Designing a minibinder against Listeria EsxB

How can a small protein grip the side of a set of helices? This site on the Listeria virulence factor EsxB mixes aliphatic and aromatic side chains with polar ones, so a binder must cover greasy surface while leaving polar groups with partners or with water.

The target sequence: MSDLFFDGSKVEEAISSAKLIEDSLQTTHKKCTSIVQYVNGAKWSGKSRDAFLTYMEIIEQYHADINKNYKKQKKALENLKDYSGDFEESSISTEVKNL

The starting binder, 94 residues long: SADELEKAVKEREKEVAKKPPDEQPRARLEIYLGLLKDALDFLESAIEKGGSPAEVKEHKVLSKLLKDVIESLQKALKKMSPAILQAAFAKRFN

The predicted pose of the binder on its target:
Amino acid sequence: MSDLFFDGSKVEEAISSAKLIEDSLQTTHKKCTSIVQYVNGAKWSGKSRDAFLTYMEIIEQYHADINKNYKKQKKALENLKDYSGDFEESSISTEVKNL
Amino acid sequence: SADELEKAVKEREKEVAKKPPDEQPRARLEIYLGLLKDALDFLESAIEKGGSPAEVKEHKVLSKLLKDVIESLQKALKKMSPAILQAAFAKRFN
Repeated sequence: MSDLFFDGSKVEEAISSAKLIEDSLQTTHKKCTSIVQYVNGAKWSGKSRDAFLTYMEIIEQYHADINKNYKKQKKALENLKDYSGDFEESSISTEVKNL
Repeated sequence: SADELEKAVKEREKEVAKKPPDEQPRARLEIYLGLLKDALDFLESAIEKGGSPAEVKEHKVLSKLLKDVIESLQKALKKMSPAILQAAFAKRFN
């Protein structure tokens, strides 16, 4: 017999935490982008500057990949909340469905 | 070099892909934090070696900005809790 109930308060906590983390990651990304832009205008030239800029651009791309993956996971949590809410509304209070 | 960095990141990503899905986001942020710390080490070495006064000033500004990025990412890592995700997704087959 499968467990038909989720802890809705834990799902809500996870969604709230995911949103705070998403906001923190977006802030971090903006700061990384600002560093790249700063280097472009800085009084710094030569091979070391080019190497640092290339390194930061790879780091910035890695951050973009992280944001993309994290957004998918946050959406999965939101879908789970919707599923849990639909089950509580439809099956426990009015009728029993075998799922 | 840049090619070596990209290869190192790809190899670490392969190891992350072997982890349970709920552990992967934290593992990726830890890789990212390491990359930022390596960039900071580069700047701190450049400051120590010296250069023109303008370049040293730029390196010091960049070091402060990068430390702020690192601190921001560390706050995100502190908020991450795979236990909350596990509790929400756990199958109750006990």

All structures and outcomes here are computed predictions about the interface, not measurements. Mutations are always in the binder, and each mutant is made from and compared with the working design, the best so far.

1. L36I/V61L. Leu36, in the binder's helix 2, rests on target Ile59, and Val61, in helix 3, on target Tyr38. The result is a large predicted loss. Both new residues keep those partners, but binder Phe42 and Leu43 leave target Trp44, and a backbone hydrogen bond to target Tyr55 disappears. Even conservative changes of shape may disturb packing some distance away.

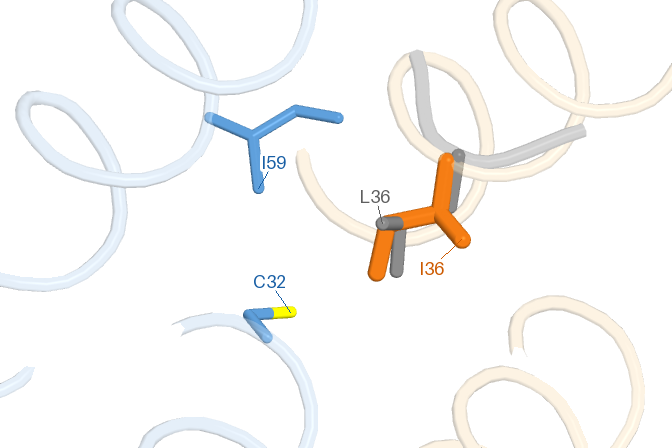
L36I beside target Cys32 and Ile59, with the old side chain gray, the new one orange and target residues blue. Dashes in these pictures mark polar contacts in a single prediction; the text follows the consensus of the predictions, so the two can differ.

2. F89T/R92I. Phe89, in helix 4, contacts target Leu77, while loop residue Arg92 grazes the target's N-terminal stretch. Predicted affinity holds steady. Thr89 finds no lasting partner, but Ile92 meets target Gln73 and Ala76, perhaps offsetting the lost ring.

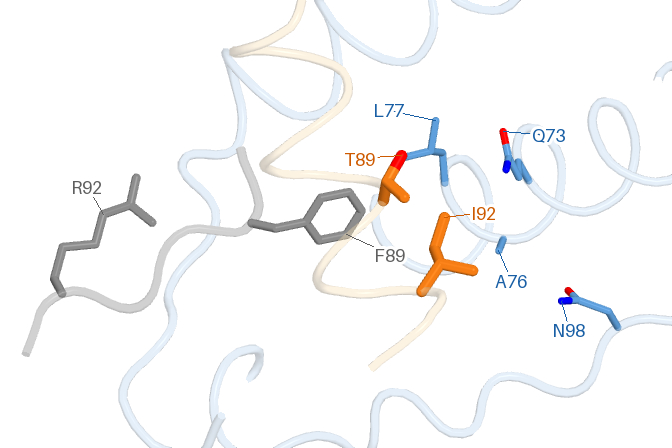
F89T/R92I near target Gln73, Ala76 and Leu77, with the old binder overlaid on the new pose.

3. E58V/K79I. In helix 3, Glu58 hydrogen-bonds to target Tyr38 and the Lys43 backbone; Lys79 bonds to target Ser17 and Ser24 and lies along Leu20 and Ile21. The model sees little difference. Val58 now touches target Ala42 and Trp44, and Ile79 touches Ser17 and Ile21, so nonpolar contact seems able to replace these hydrogen bonds.

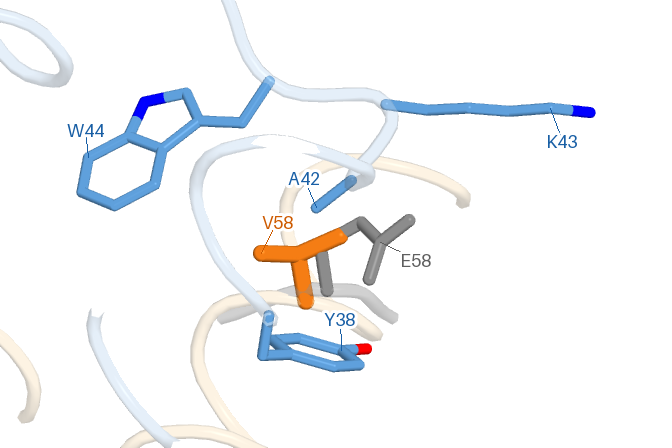
E58V with target Tyr38, Ala42, Lys43 and Trp44.

4. P25N/L29Y. In helix 2, Pro25 touches target Gln73, and Leu29 sits against target Leu25 and Ile66. There is no predicted gain or loss. Asn25 hydrogen-bonds to Gln73 and Tyr29 keeps the leucine's partners, suggesting room for a ring but little reward.

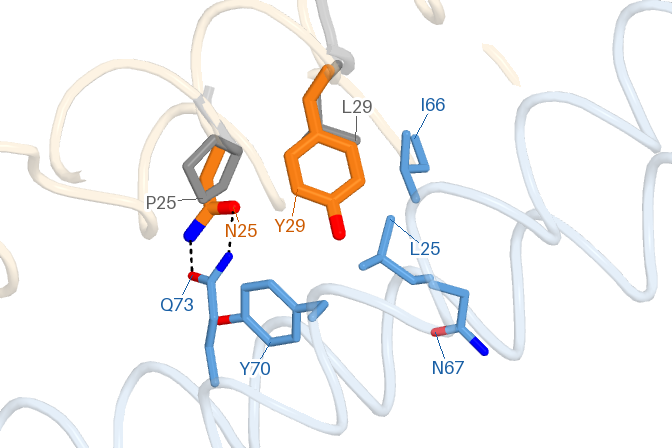
P25N/L29Y among target Leu25, Ile66, Tyr70 and Gln73.

5. F42K/H59F. Phe42, in helix 2, nestles against target Trp44, Ser48 and Phe52; His59, in helix 3, contacts and hydrogen-bonds to the same tryptophan. This mutant is less likely to bind, by the model. Phe59 stays on Trp44 without the bond, while Lys42 touches only target Tyr55. A charged chain is probably a poor substitute for a ring in this aromatic cluster, though either mutation could contribute.

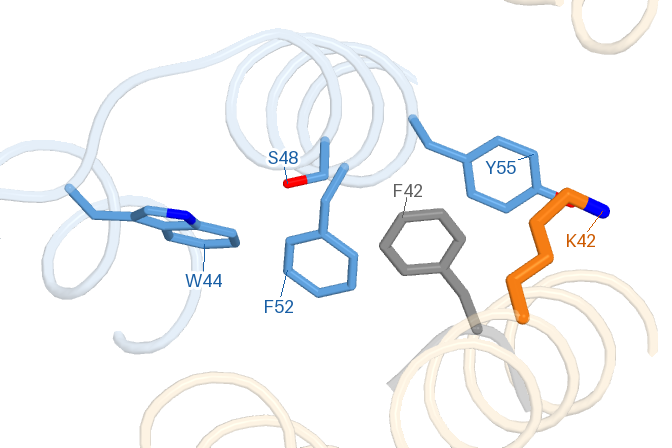
F42K with target Trp44, Ser48, Phe52 and Tyr55.

6. Y32R/L65I. Tyr32, in helix 2, spans target Thr28, Ile59, Tyr62, His63 and Ile66 and hydrogen-bonds to His63. Leu65, in helix 3, touches target Ile35. Predicted affinity falls sharply. Yet Arg32 retains the bond and all those partners but Thr28, and Ile65 still meets Ile35. The contacts explain little, although burying a charge where a ring lay could be costly.

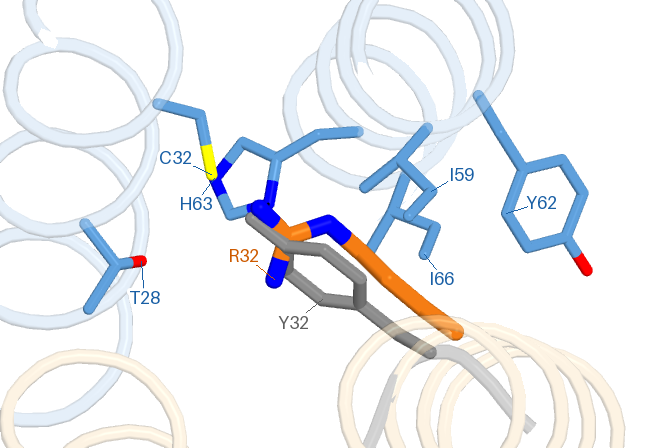
Y32R with target Thr28, Ile59, Tyr62, His63 and Ile66.

7. E58D/A88L. Glu58 bridges target Tyr38 and Lys43, and Ala88, in helix 4, touches target Val11. The prediction hardly moves. The shorter Asp58 holds only Tyr38, while Leu88 reaches target Ala18, Tyr70, Lys74 and Leu77. The two effects may cancel, or both may be small.

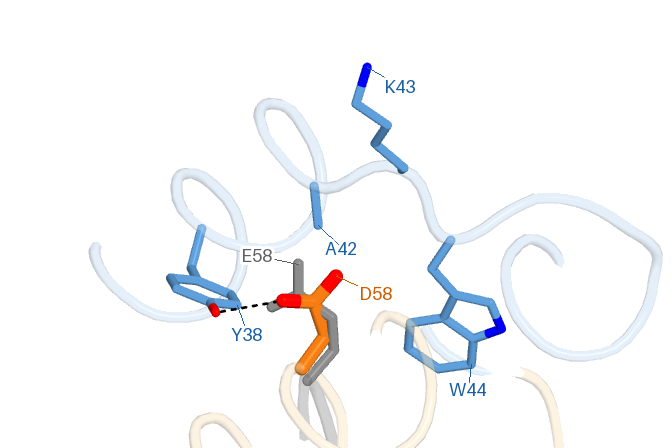
E58D with target Tyr38, Ala42, Lys43 and Trp44.

8. L35K/A88I. Leu35, in helix 2, lies on target Ile59 and Tyr62 and makes a backbone hydrogen bond to Tyr55; Ala88 touches target Val11. The pair gives a predicted gain and becomes the working design. Lys35 keeps the bond and the Ile59 contact, and Ile88 settles on target Ala18. Binder Val69 also picks up target Cys32 and Ile35, so the benefit may come from a better seating of the binder as a whole.

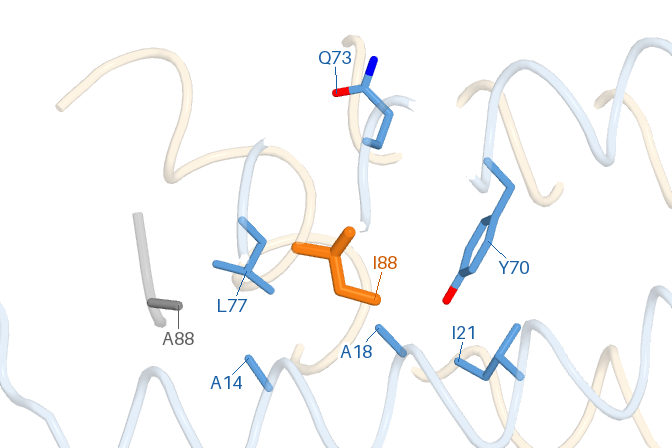
A88I near target Ala18, Ile21, Gln73 and Leu77, with the old binder overlaid on the new pose.

9. L29G/L65I. Leu29 covers target Leu25 and Ile66, and Leu65 now touches target Ile35 and Tyr38. Predicted affinity is about level. Gly29 has no stable contact, Ile65 keeps only Ile35, and the binder shifts, with helix 1 losing contacts to target Tyr55 and Ile58. Since L65I is tolerated here, Y32R becomes the likelier cause of the loss in mutant 6.

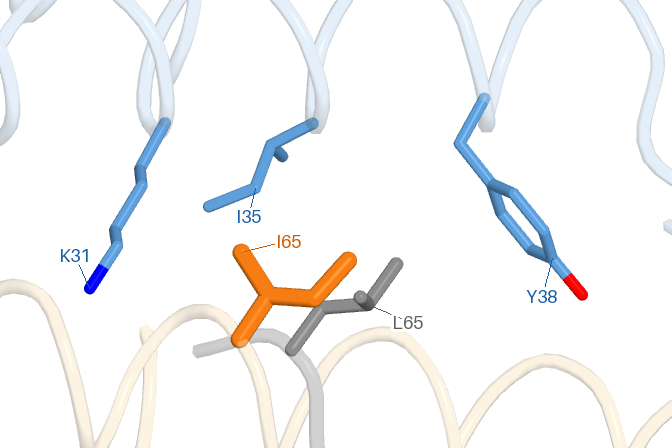
L65I with target Lys31, Ile35 and Tyr38.

10. L62M/D68P. In helix 3, Leu62 fits among target Tyr38, Val39 and Trp44, and Asp68 forms a salt bridge with target Lys31. The model returns a predicted loss. Met62 keeps the leucine's partners and adds target Phe52, but Pro68 loses Lys31 and the pose moves. Proline, which lacks both the charge and the backbone NH that a helix uses, is the more plausible cause.

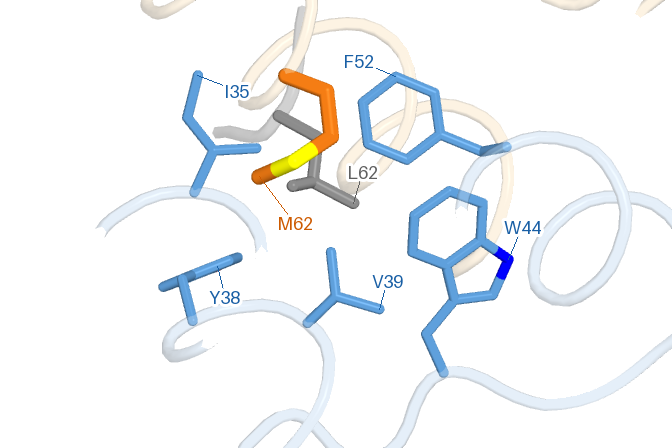
L62M with target Tyr38, Val39, Trp44 and Phe52.

11. K35R/L62D. Lys35 contacts target Ile59 and bonds through its backbone to Tyr55; Leu62 occupies the patch by target Trp44. The mutant is far less likely to bind, by the model, which cannot place it with any confidence. With no reliable contacts to read, we can only infer that a carboxylate is expensive to bury on this nonpolar patch. Arg35 may also play a part.

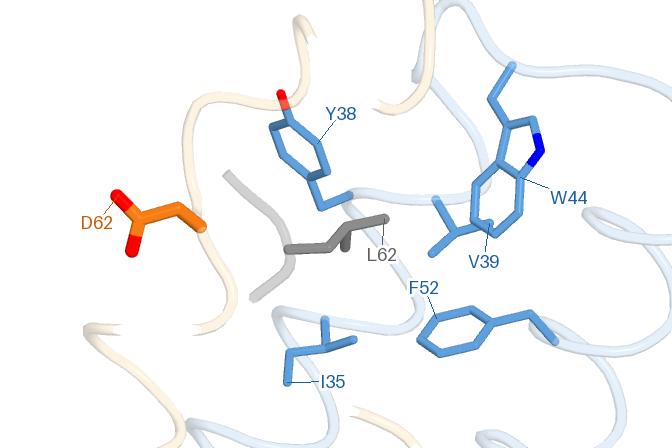
L62D overlaid on the earlier design's pose, with target Tyr38, Val39, Trp44 and Phe52.

12. V9I/L73A. Val9, in helix 1, touches target Tyr62, and Leu73, in helix 3, touches target Thr28. Predicted affinity rises, and this becomes the working design. Ile9 stays on Tyr62, Ala73 only skims Thr28, and binder Leu36, Lys79 and Met80 gain contacts with target Ile59, Ser24 and Leu25, respectively. The larger residue may cover the ring better, or the smaller may let the helices settle closer.

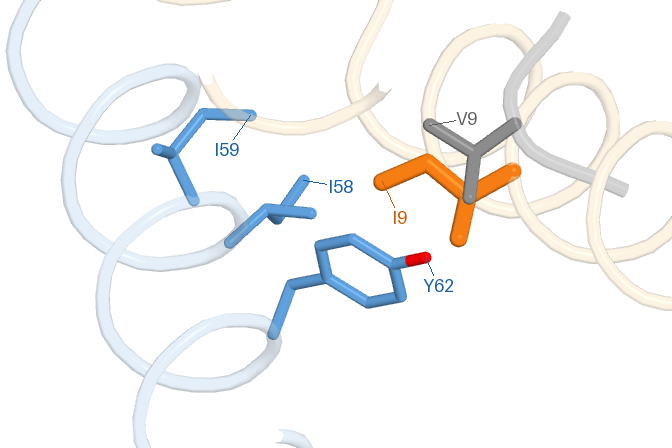
V9I with target Ile58, Ile59 and Tyr62.

13. E6R/I84T. Glu6, in helix 1, leans on target Ile58; Ile84, in helix 4, now only brushes target Ser17 and Ile21. The predicted outcome is much the same. So are the contacts, which suggests that the sign of the charge at position 6 matters little.

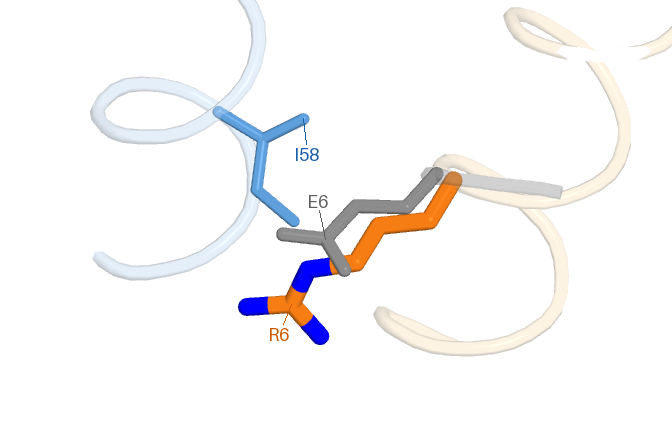
E6R beside target Ile58.

14. E6A/A73S. Glu6 contacts target Ile58, and Ala73 is at the fringe of target Thr28. By the model, binding is about as likely as before. Ala6 nearly lets go of Ile58 and Ser73 stays marginal, so neither side chain appears to bear much load.

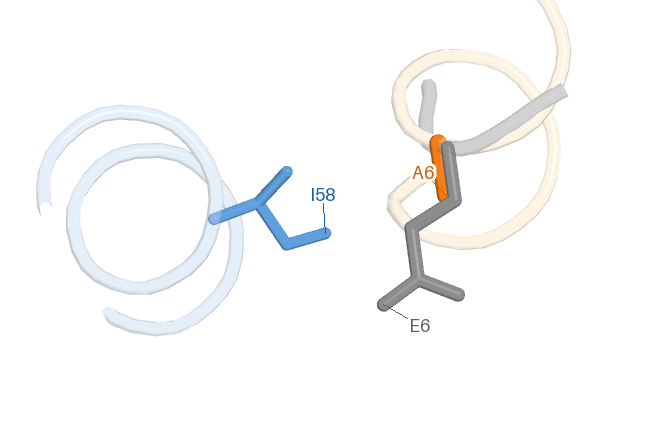
E6A beside target Ile58.

15. R28H/K35L. Arg28, in helix 2, lies against target Ile66, and Lys35 against target Ile59. No clear change is predicted. His28 adds hydrogen bonds to target Tyr62 as binder Glu13 loses its own, perhaps an even trade. Leu35 regains Tyr62, and its return without evident cost hints that lysine is not essential to the gain in mutant 8.

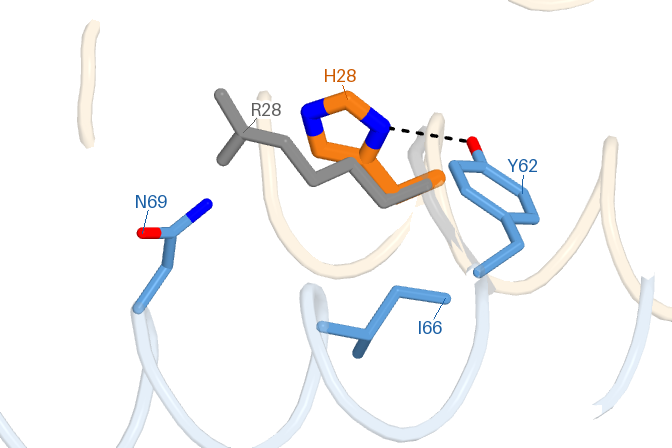
R28H with target Tyr62, Ile66 and Asn69.

16. E58L/I84H. Glu58 makes its hydrogen bonds to target Tyr38 and Lys43, while Ile84 is loosely beside target Ser17 and Ile21. Predicted affinity stays put. Leu58 lies on Tyr38 and target Trp44, and His84 remains peripheral. As with valine, nonpolar contact seems to stand in for the glutamate's bonds.

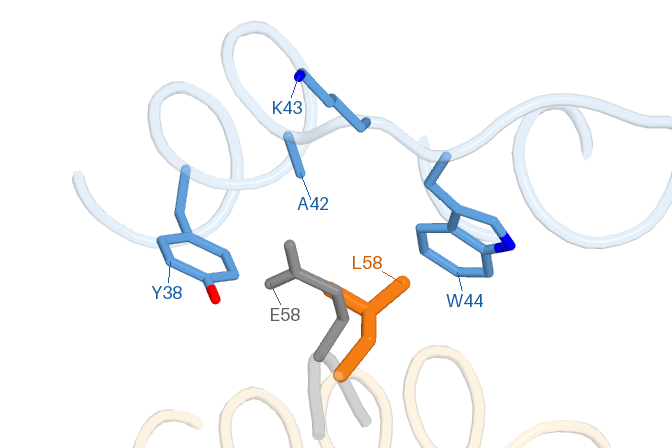
E58L with target Tyr38, Ala42, Lys43 and Trp44.

17. K35L/H59F. Lys35 touches target Ile59, and His59 touches target Trp44, by now without a hydrogen bond. The pair is neutral in the model, and both new residues keep the same partners. This tolerance of Phe59 points toward F42K as the source of the loss in mutant 5, although the background differs.

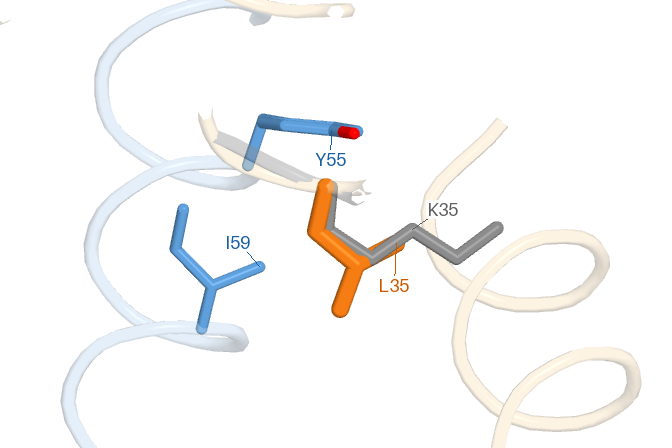
K35L with target Tyr55 and Ile59.

18. R28F/K35V. Arg28 rests on target Ile66; Lys35 contacts target Ile59 and bonds through its backbone to Tyr55. Here predicted affinity falls. Phe28 keeps Ile66 and gains a backbone bond to target Tyr62, while Val35 keeps Ile59 but loses the Tyr55 bond. Branched near the backbone, valine may suit this helical position less well than leucine or lysine, though Phe28 could share the blame.

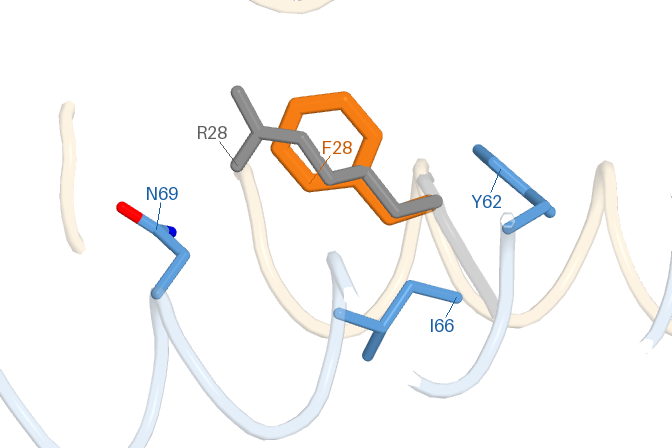
R28F with target Tyr62, Ile66 and Asn69.

19. L5W/F93M. Leu5, in helix 1, meets target Tyr55, Ile58 and Ile59, and Phe93, in the tail, meets target Phe6. The model registers no real change. Trp5 gives up Ile59 but spreads onto target Ala51 and Thr54, while Met93 makes no persistent contact. The broader ring may just compensate for the detached tail.

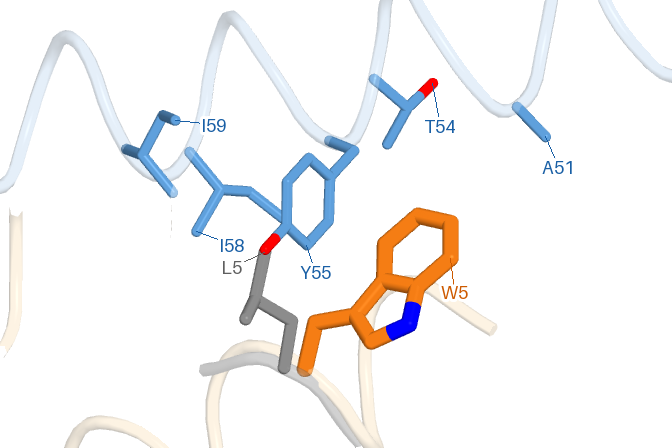
L5W with target Ala51, Thr54, Tyr55, Ile58 and Ile59.

The best design overall is mutant 12, which carries V9I/L35K/L73A/A88I. It has a confidently modelled interface and a large predicted gain over the start.

Its sequence: SADELEKAIKEREKEVAKKPPDEQPRARLEIYLGKLKDALDFLESAIEKGGSPAEVKEHKVLSKLLKDVIESAQKALKKMSPAILQAIFAKRFN

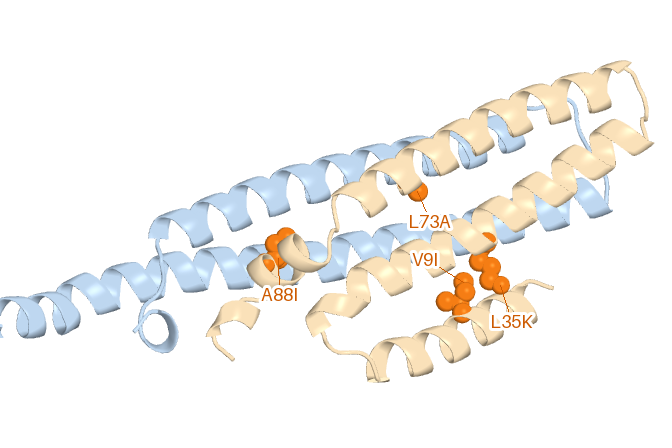
The final complex, with the target pale blue, the binder pale orange and side chains that differ from the start as orange spheres.

The predictions favor a binder that covers two hydrophobic regions of the target. At target Tyr38, Val39, Trp44 and Phe52, they favor a ring at binder position 42 and a nonpolar residue such as leucine at 62. At target Ile59, Tyr62, His63 and Ile66, they favor binder Tyr32, with its hydrogen bond to His63, supported by Ile9, Leu36 and either lysine or leucine at 35. The best design also has Asp68 paired with target Lys31, a small residue at 73, and Ile88 against target Ala18 and Leu77. Because the mutations come in pairs, these individual assignments are inferences.

Binder positions 6, 29, 58 and 84 accept varied side chains with little predicted effect. The changes to avoid, by the model, are charges at 32, 42 or 62, proline at 68 within helix 3, and the reshaping pairs L36I/V61L and R28F/K35V.